Designing a minibinder for nucleoside 2-deoxyribosyltransferase

The target is a bacterial nucleoside 2-deoxyribosyltransferase.

Target sequence: MSQRKKLFLAGPFKSLVNRKTGVMDHYEKQKLMKLISYFEDKGFAVHNAHKREGWGKDFMTPHECTAIDFAEISACDLFVAFPGSPPSPGTHIEIGWASALQKPIILLLEEGKDYAFLIQGLESMAPVTYMYYQEEADYLTKLEEMNL

Starting binder sequence: HLSREEREEAIAFLEGAIEITDAMQDQFFEQLEEVRAGPDAGSAEAKRRKAALNAAIDFLDPILRALFRELDELEQ

Co-folded model of the target and the binder:
Amino acid sequence: MSQRKKLFLAGPFKSLVNRKTGVMDHYEKQKLMKLISYFEDKGFAVHNAHKREGWGKDFMTPHECTAIDFAEISACDLFVAFPGSPPSPGTHIEIGWASALQKPIILLLEEGKDYAFLIQGLESMAPVTYMYYQEEADYLTKLEEMNL
Amino acid sequence: HLSREEREEAIAFLEGAIEITDAMQDQFFEQLEEVRAGPDAGSAEAKRRKAALNAAIDFLDPILRALFRELDELEQ
């Protein structure tokens, strides 16, 4: 009866590709895989470009990924993102789309890092939850406290 | 203190160990997806399988972290 809620999970991608292996840094991949697994256990249908594109082995063209990302963000019930420090330009565009579409947004921000002014001010116009975490994925505990 | 050749050999060894260990962890995540998609996803057996898979994933985490730390030290 109830539909699965759709979640779009965004974060830095190309800057994290390991030059020697041609795929995303293993630790960063593991971090995202654990988040995907967490949200799937909560019943979300998770869309994530990193997993879709084989963690770097199967990059789509710019035309393909842009069209799919916009469509999936438009269809999502929850948008979750690491904006990145240093900033991920692609992720910031996606945050802009989600905010303009008034999607519920959770931003995962590392404690003590600097973020763009528009990230800091996004709550002035969009339904944003800022979630600050310390090193090593304690955001899973904080997400659980939110009772999603 | 390592020679250039010794450093290159150590790097290749660590990269191989990381690749194998990461593939094992990927397989455990894939099995979690299969359990969730199965017809008996809520059964006691499925819950036990998910717990075992999560334990295996968590067991591999510190191993992967140690391997990456060693690799980073050699590549500085």

Every structure and every change in binding described here is computed, not measured.

Q: Do the binder mutations D26E and L32V reduce its affinity for the target?

A: No, predicted affinity seems steady. Both are conservative changes in the first helix, lengthening an acid and shortening a hydrophobic side chain. Neither this variant nor the starting binder can be placed reliably on the target, and the start remains the working design.

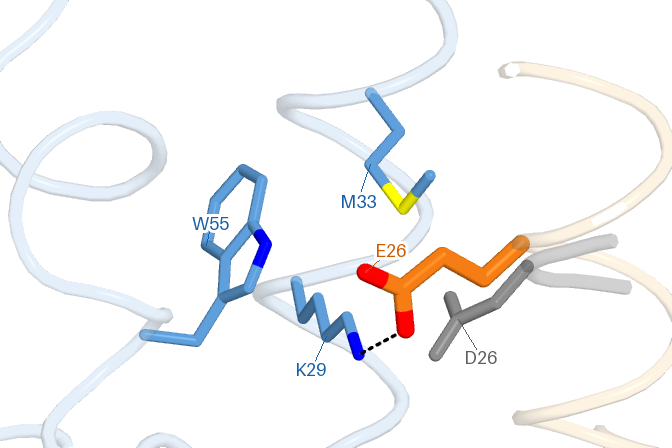
Binder mutation D26E, with the old side chain in gray, the new one in orange, and target Lys29, Met33 and Trp55 in blue. Each close-up shows one of several predicted models, with close polar atoms joined by dashes; the text counts only contacts that most of the models share.

Q: Would swapping the working design for the K50Y, D61E variant improve our hit?

A: No, a setback is predicted. The second helix trades a positive charge for an aromatic ring and gets a longer acid. With both binding modes uncertain, no contact explains the loss.

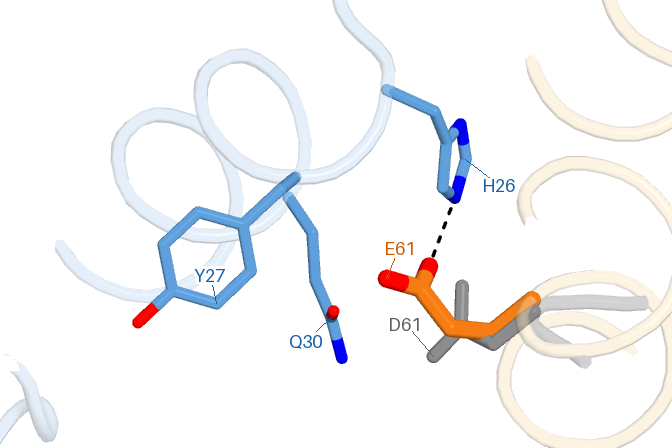
D61E near target His26, Tyr27 and Gln30, with the old binder overlaid on the new pose.

Q: Would the L64S, E75M variant be preferred for engaging the target?

A: No, neither binder is expected to bind better. The second helix becomes more polar at one position and more hydrophobic at another, and its placement stays unresolved. We keep the start.

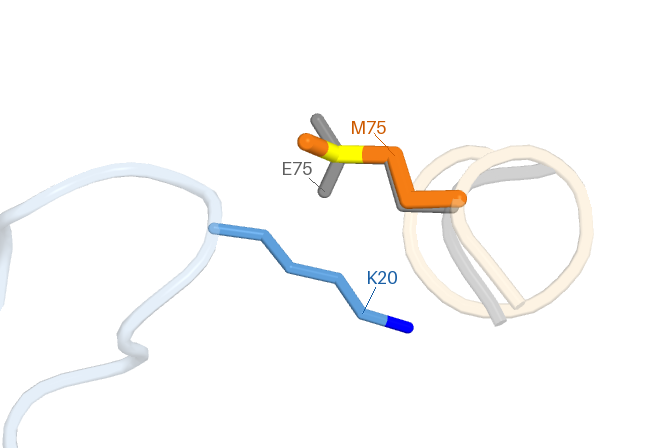
E75M near target Lys20, with the old binder overlaid on the new pose.

Q: Do D22Y and D61Y reduce affinity?

A: Yes, predicted affinity decreases. Each helix loses a small acid to a bulky tyrosine, but there is no dependable interface from which to read a cause.

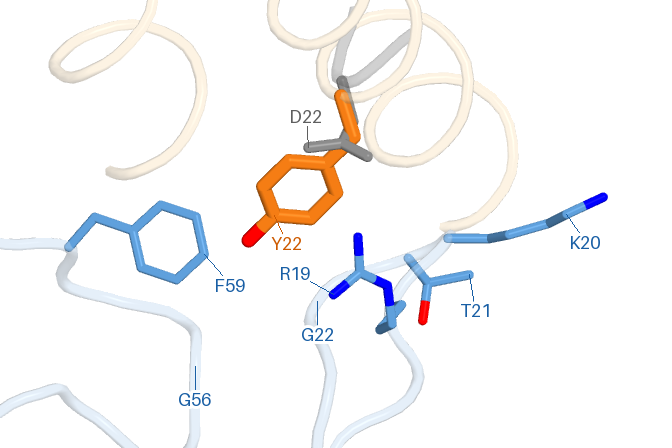
D22Y near target Arg19, Lys20 and Phe59, with the old binder overlaid on the new pose.

Q: Would moving to the E15D, R36Y variant improve our hit?

A: No, it is a computed setback. In the first helix, an acid shortens and an arginine becomes aromatic. How the binder sits is still unclear, and so is the reason.

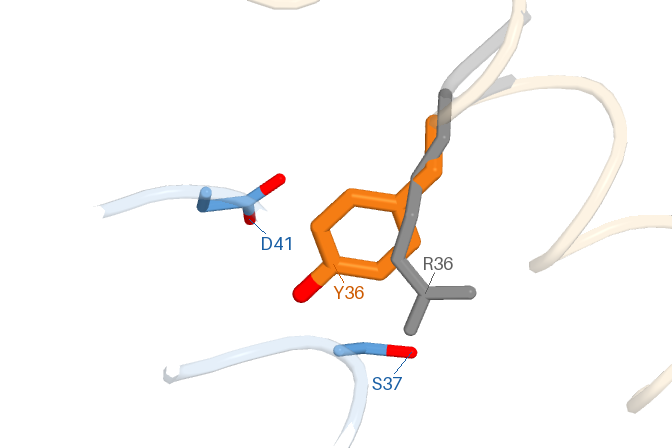
R36Y near target Ser37 and Asp41, with the old binder overlaid on the new pose.

Q: Would the F29W, L64I variant be preferred over the working design?

A: Yes, it is predicted to bind far better, and a defined interface appears. Binder Trp29, on the first helix, lies against target Met33, Lys34 and Ser37 and hydrogen bonds to target Gln30. Binder Ile64, on the second helix, rests against target His26. Tryptophan offers a broader ring than phenylalanine and an NH donor, which plausibly anchors it on this target helix, though the two mutations share the credit. Both enter the working design.

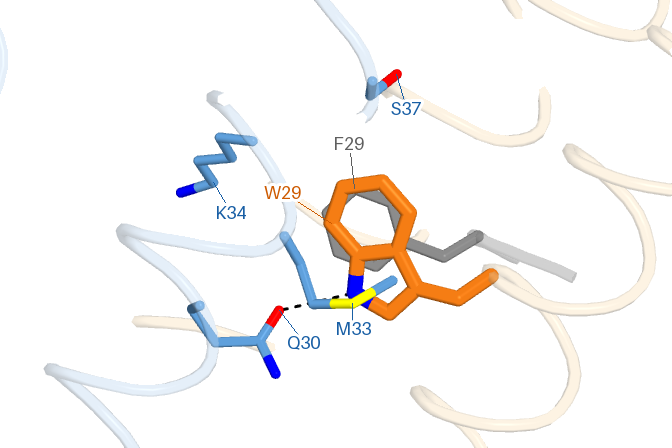
F29W beside target Gln30, Met33, Lys34 and Ser37.

Q: Do E30D and R36F reduce affinity?

A: Yes, modelled affinity falls sharply, and the binder no longer has a clear placement. Binder Arg36 had formed salt bridges with target Glu40 and Asp41 and a hydrogen bond to target Ser37, whereas binder Glu30 had no consistent partner. It is tempting to blame the lost arginine, but a paired change cannot establish that.

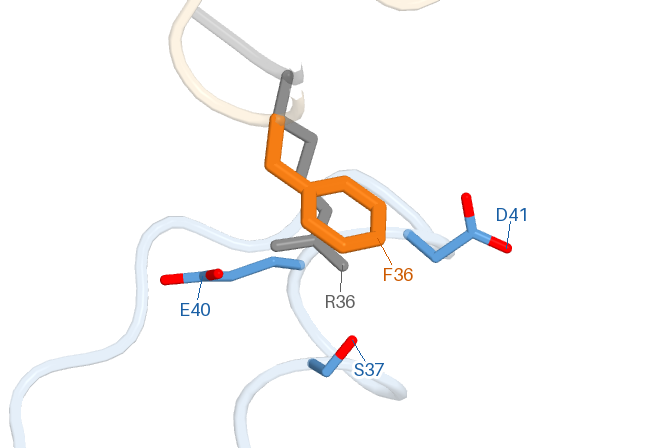
R36F beside target Ser37, Glu40 and Asp41.

Q: Would swapping in the D26M, E30D variant improve our hit?

A: No, a setback is expected. Binder Asp26 gives up its salt bridge to target Lys29, and the methionine only grazes that lysine and target Trp55. Binder Asp22 takes over the bridge, but binder Gln25 loses its hydrogen bond to target His26, and binder Asp61 its bridge to target Lys34. Neither acid at binder position 30 makes a lasting contact, so any effect there may be indirect.

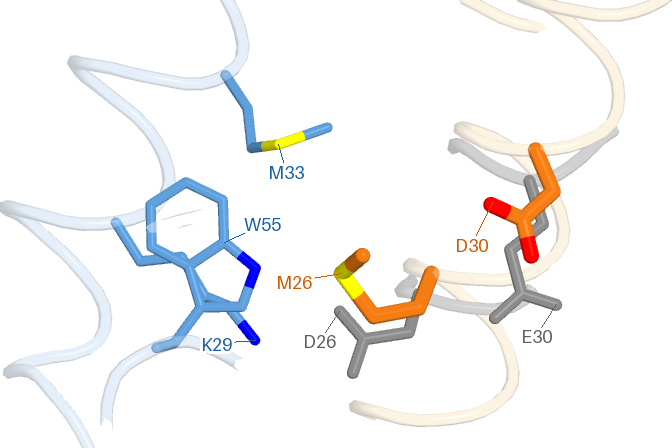
D26M and E30D, with target Lys29, Met33 and Trp55.

Q: Would the D26M, E33S, R36F, F68L variant be preferred?

A: Yes, it is predicted to bind better. Binder positions 26, 33 and 36 all surrender salt bridges. Binder Met26 now lies along target Lys29, whose charge pairs with binder Asp22. Binder Ser33 hydrogen bonds to target Glu40, replacing a bridge to target Lys51, and binder Phe36 covers target Ser37, Glu40 and Asp41. Binder Leu68 keeps the contact with target His26, which now hydrogen bonds to binder Asp61 instead of binder Gln25.

Charged side chains also have carbon stems, and covering these may repay the lost bridges. All four mutations enter the working design, including D26M and R36F, which each appeared earlier in a losing pair with E30D.

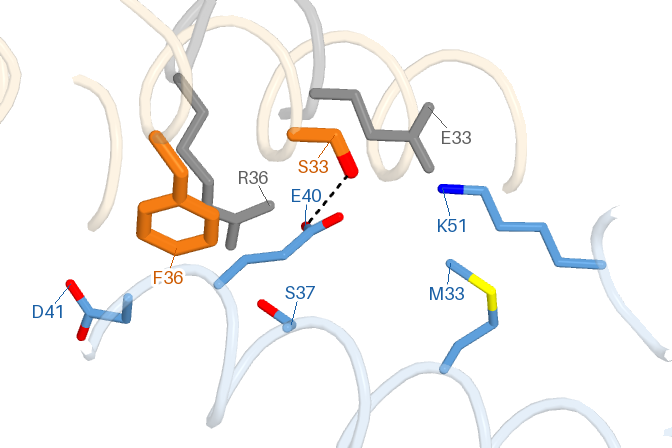
R36F and E33S, with target Met33, Ser37, Glu40, Asp41 and Lys51.

Q: Do W29R and F36K reduce affinity?

A: Yes, predicted affinity drops steeply, and the binding mode becomes uncertain. Both binder rings had lain along the target helix running through Gln30, Ser37 and Asp41. Flexible, charged chains probably cannot replace those flat surfaces, even with target acids nearby.

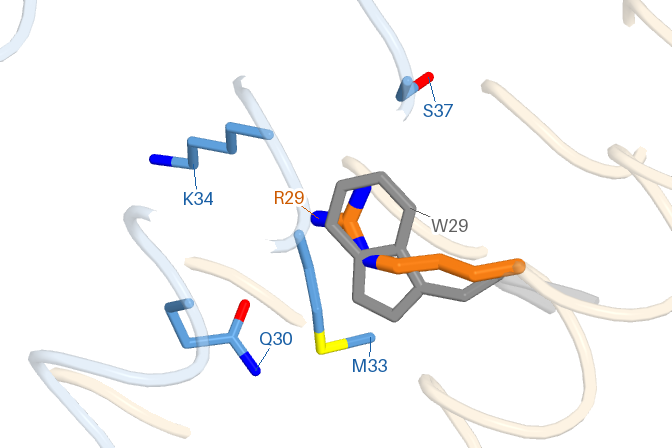
W29R beside target Gln30, Met33, Lys34 and Ser37.

Q: Would adopting K50R, D58L, R65K and L68A improve our hit?

A: No, it is a large computed setback, with no reliable placement. Binder Lys50 had paired with target Asp41, binder Leu68 and, faintly, Arg65 had touched target His26, and binder Asp58 had no regular partner. Alanine may be too short to reach the histidine, but any of these second-helix mutations could contribute.

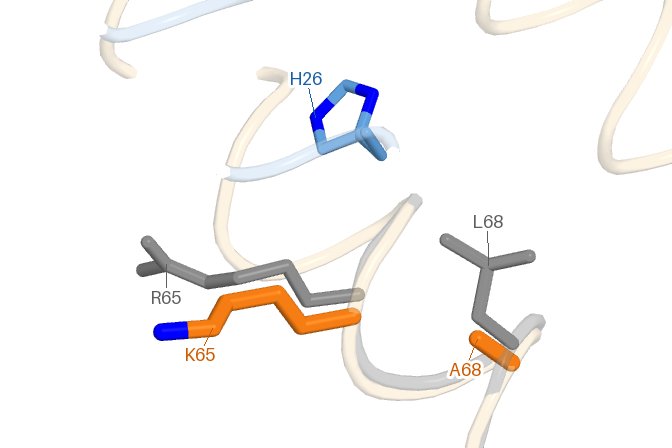
R65K and L68A near target His26, with the variant overlaid on the earlier design's pose.

Q: Would the S33R, D61T variant be preferred?

A: No, the working design is expected to bind far better. The variant replaces the binder's hydrogen-bond partners for target Glu40 and His26, and finds no settled position. Arginine may be too bulky for the serine's place, or threonine a poor substitute for a carboxylate.

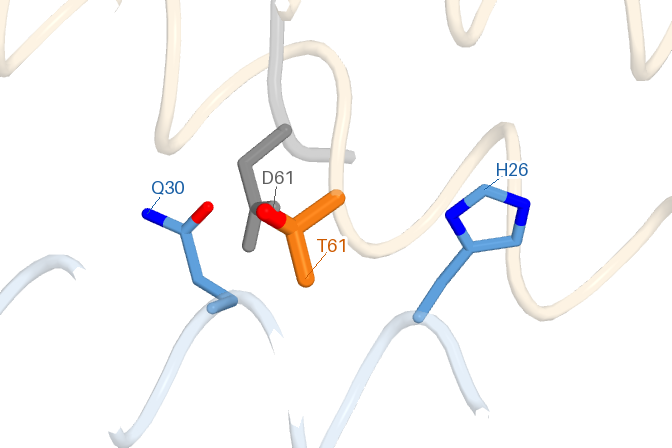
D61T beside target His26 and Gln30.

Q: Do D22L and I64V reduce affinity?

A: Yes, computed affinity decreases greatly, and the interface is no longer well defined. Leucine cannot keep binder Asp22's salt bridge to target Lys29, and valine offers target His26 less surface than isoleucine. Either loss could matter.

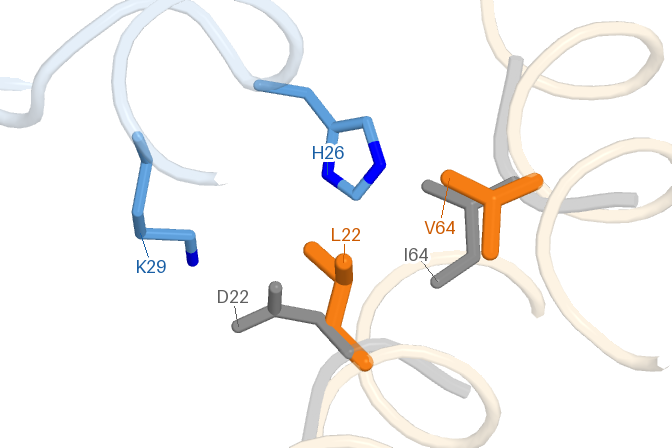
D22L and I64V near target His26 and Lys29, with the variant overlaid on the earlier design's pose.

Q: Would switching to D22E, F36Y, A37Y and L68Q improve our hit?

A: No, a major setback is predicted, and the docking becomes doubtful. Binder Ala37 had only brushed target Arg4, so adjacent tyrosines may crowd that end of the first helix. The variant also lengthens the acid that paired with target Lys29 and puts a polar amide where leucine met target His26. These effects cannot be separated.

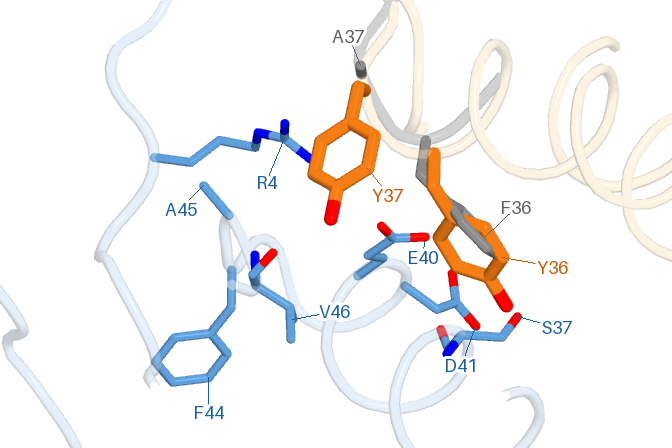
F36Y and A37Y near target Arg4, Ser37, Glu40 and Asp41, with the variant overlaid on the earlier design's pose.

Q: Would the L32H, S33K, F36K, A37L variant be preferred?

A: No, the working design is modelled to bind far better, and the variant cannot be placed with confidence. Lysines might seem a match for target Glu40 and Asp41, but they replace binder Ser33's hydrogen-bonding hydroxyl and binder Phe36's ring. Fit may count for more than charge here, although binder Leu32 and Ala37, at the fringe of the interface, change too.

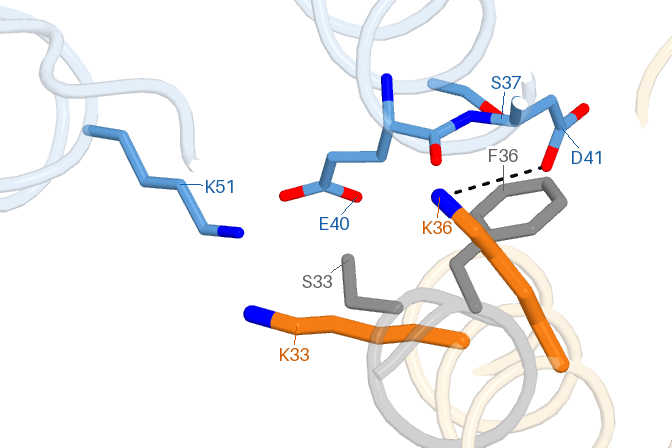
F36K and S33K, with target Ser37, Glu40, Asp41 and Lys51.

Q: Do M26E and L32Q reduce affinity?

A: Yes, predicted affinity is much lower. Yet binder Glu26 stays against target Lys29 and adds a salt bridge, while binder Gln32 turns a glancing contact with target Ser37 into a hydrogen bond. Target Gln30 switches its hydrogen bond from binder Trp29 to binder Asp61. The contacts do not readily explain so large a loss; perhaps stripping water from the new polar groups costs more than their bonds return.

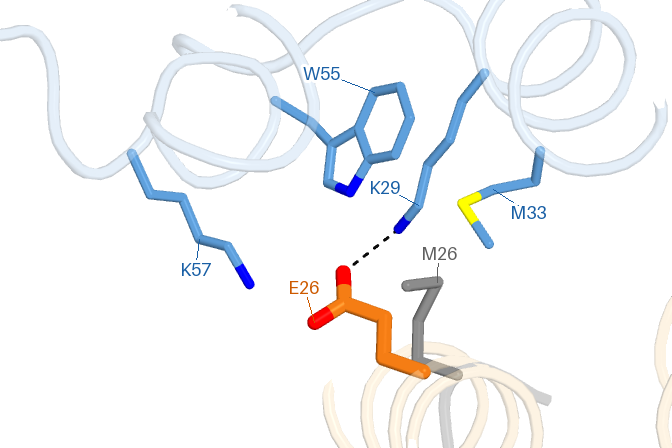
M26E beside target Lys29, Met33, Trp55 and Lys57.

Q: Would swapping in the G16T, T21L variant improve our hit?

A: Yes, an improvement is predicted. Neither position holds a contact with the target, before or after. Elsewhere, binder Met26 reaches target Met33 and Trp55, and binder Glu75 pairs with target Lys20, while binder Trp29 loses some contact with target Gln30. Replacing flexible glycine and adding helix-friendly leucine may steady the first helix. Both mutations enter the working design.

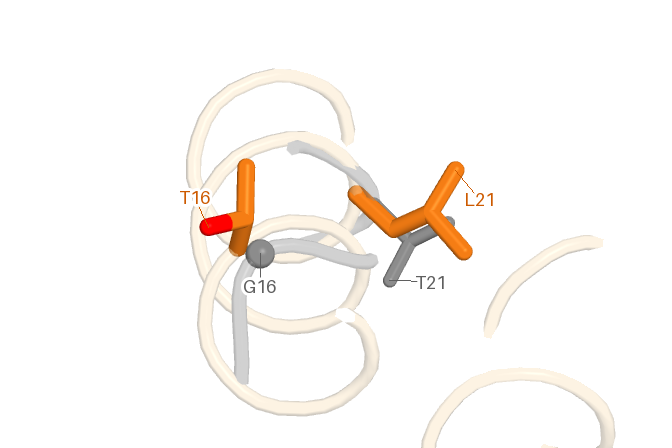
G16T and T21L, with no target residue near enough to show.

Q: Would the L68T, E75Q variant be preferred?

A: No, the working design is expected to bind better. Binder Thr68 loses leucine's contact with target His26, and neutral binder Gln75 only skims target Lys20, with no salt bridge. Both changes plausibly loosen the second helix's hold. Binder Met26 also slips off target Lys29.

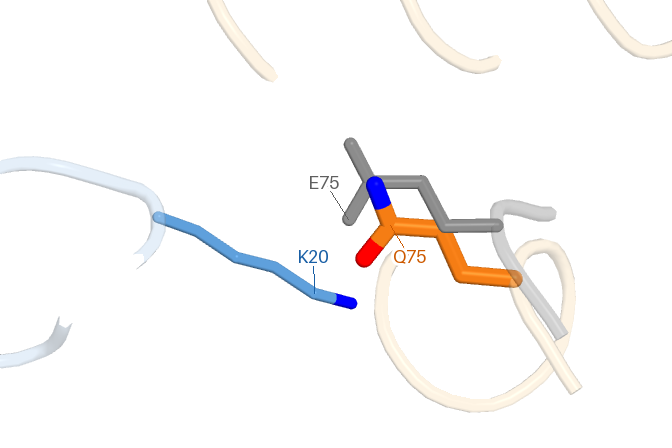
E75Q beside target Lys20.

Q: Do E45A and P62R reduce affinity?

A: No, predicted affinity seems steady. Neither second-helix position engages the target consistently in either design. Binder Met26 loses touch with target Met33 and Trp55, and binder Trp29 loses its hydrogen bond to target Gln30, which binder Asp61 now leans against. That hydrogen bond may therefore be dispensable. The working design stays as it is.

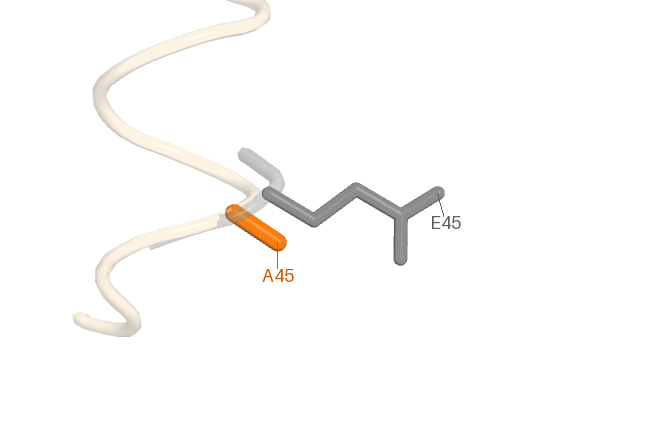
E45A, with no target residue near enough to show.

The best design overall carries G16T, T21L, D26M, F29W, E33S, R36F, L64I and F68L. It has a confidently modelled interface and is predicted to bind far better than the start.

Final binder sequence: HLSREEREEAIAFLETAIEILDAMQMQFWEQLSEVFAGPDAGSAEAKRRKAALNAAIDFLDPIIRALLRELDELEQ

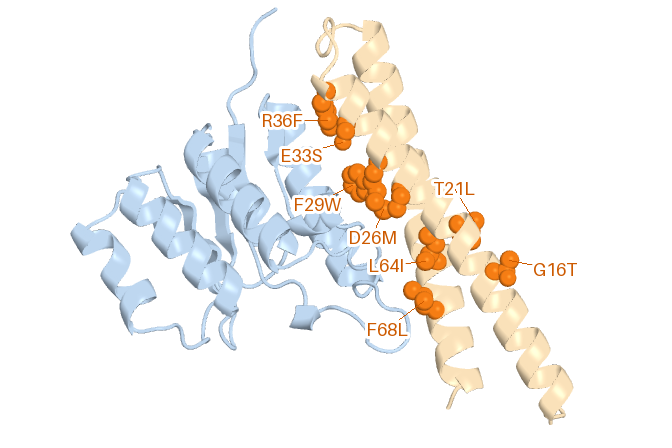
The final complex, with the target in pale blue, the binder in pale orange, and side chains that differ from the start as orange spheres.

So what does this target want? On the binder's first helix, the predictions favor large, mostly nonpolar side chains: Met26 against the target's Lys29, Met33 and Trp55; Trp29 across the target's Met33, Lys34 and Ser37; and Phe36 over the target's Ser37, Glu40 and Asp41. On the second helix, they favor aliphatic Ile64 and Leu68 around target His26. Away from the interface, they favor binder Thr16 with Leu21, possibly for helix stability.

Polar partners complete the modelled interface. Binder Asp22, Glu30 and Glu75 pair with target Lys29, Lys51 and Lys20, respectively, and binder Lys50 with target Asp41. Binder Gln25 and Trp29 hydrogen bond to target Gln30, binder Ser33 to target Glu40, and binder Asp61 to target His26.

The predictions disfavor variants that put charges in place of binder Met26, Trp29 or Phe36, or long basic side chains in place of Ser33. They also disfavor those that replace binder Asp22 or Asp61, shorten Glu30, or make Leu68 small or polar. Because every variant changes several residues, each preference is an inference, but together they suggest that close nonpolar fit along the target helix is worth more than extra salt bridges.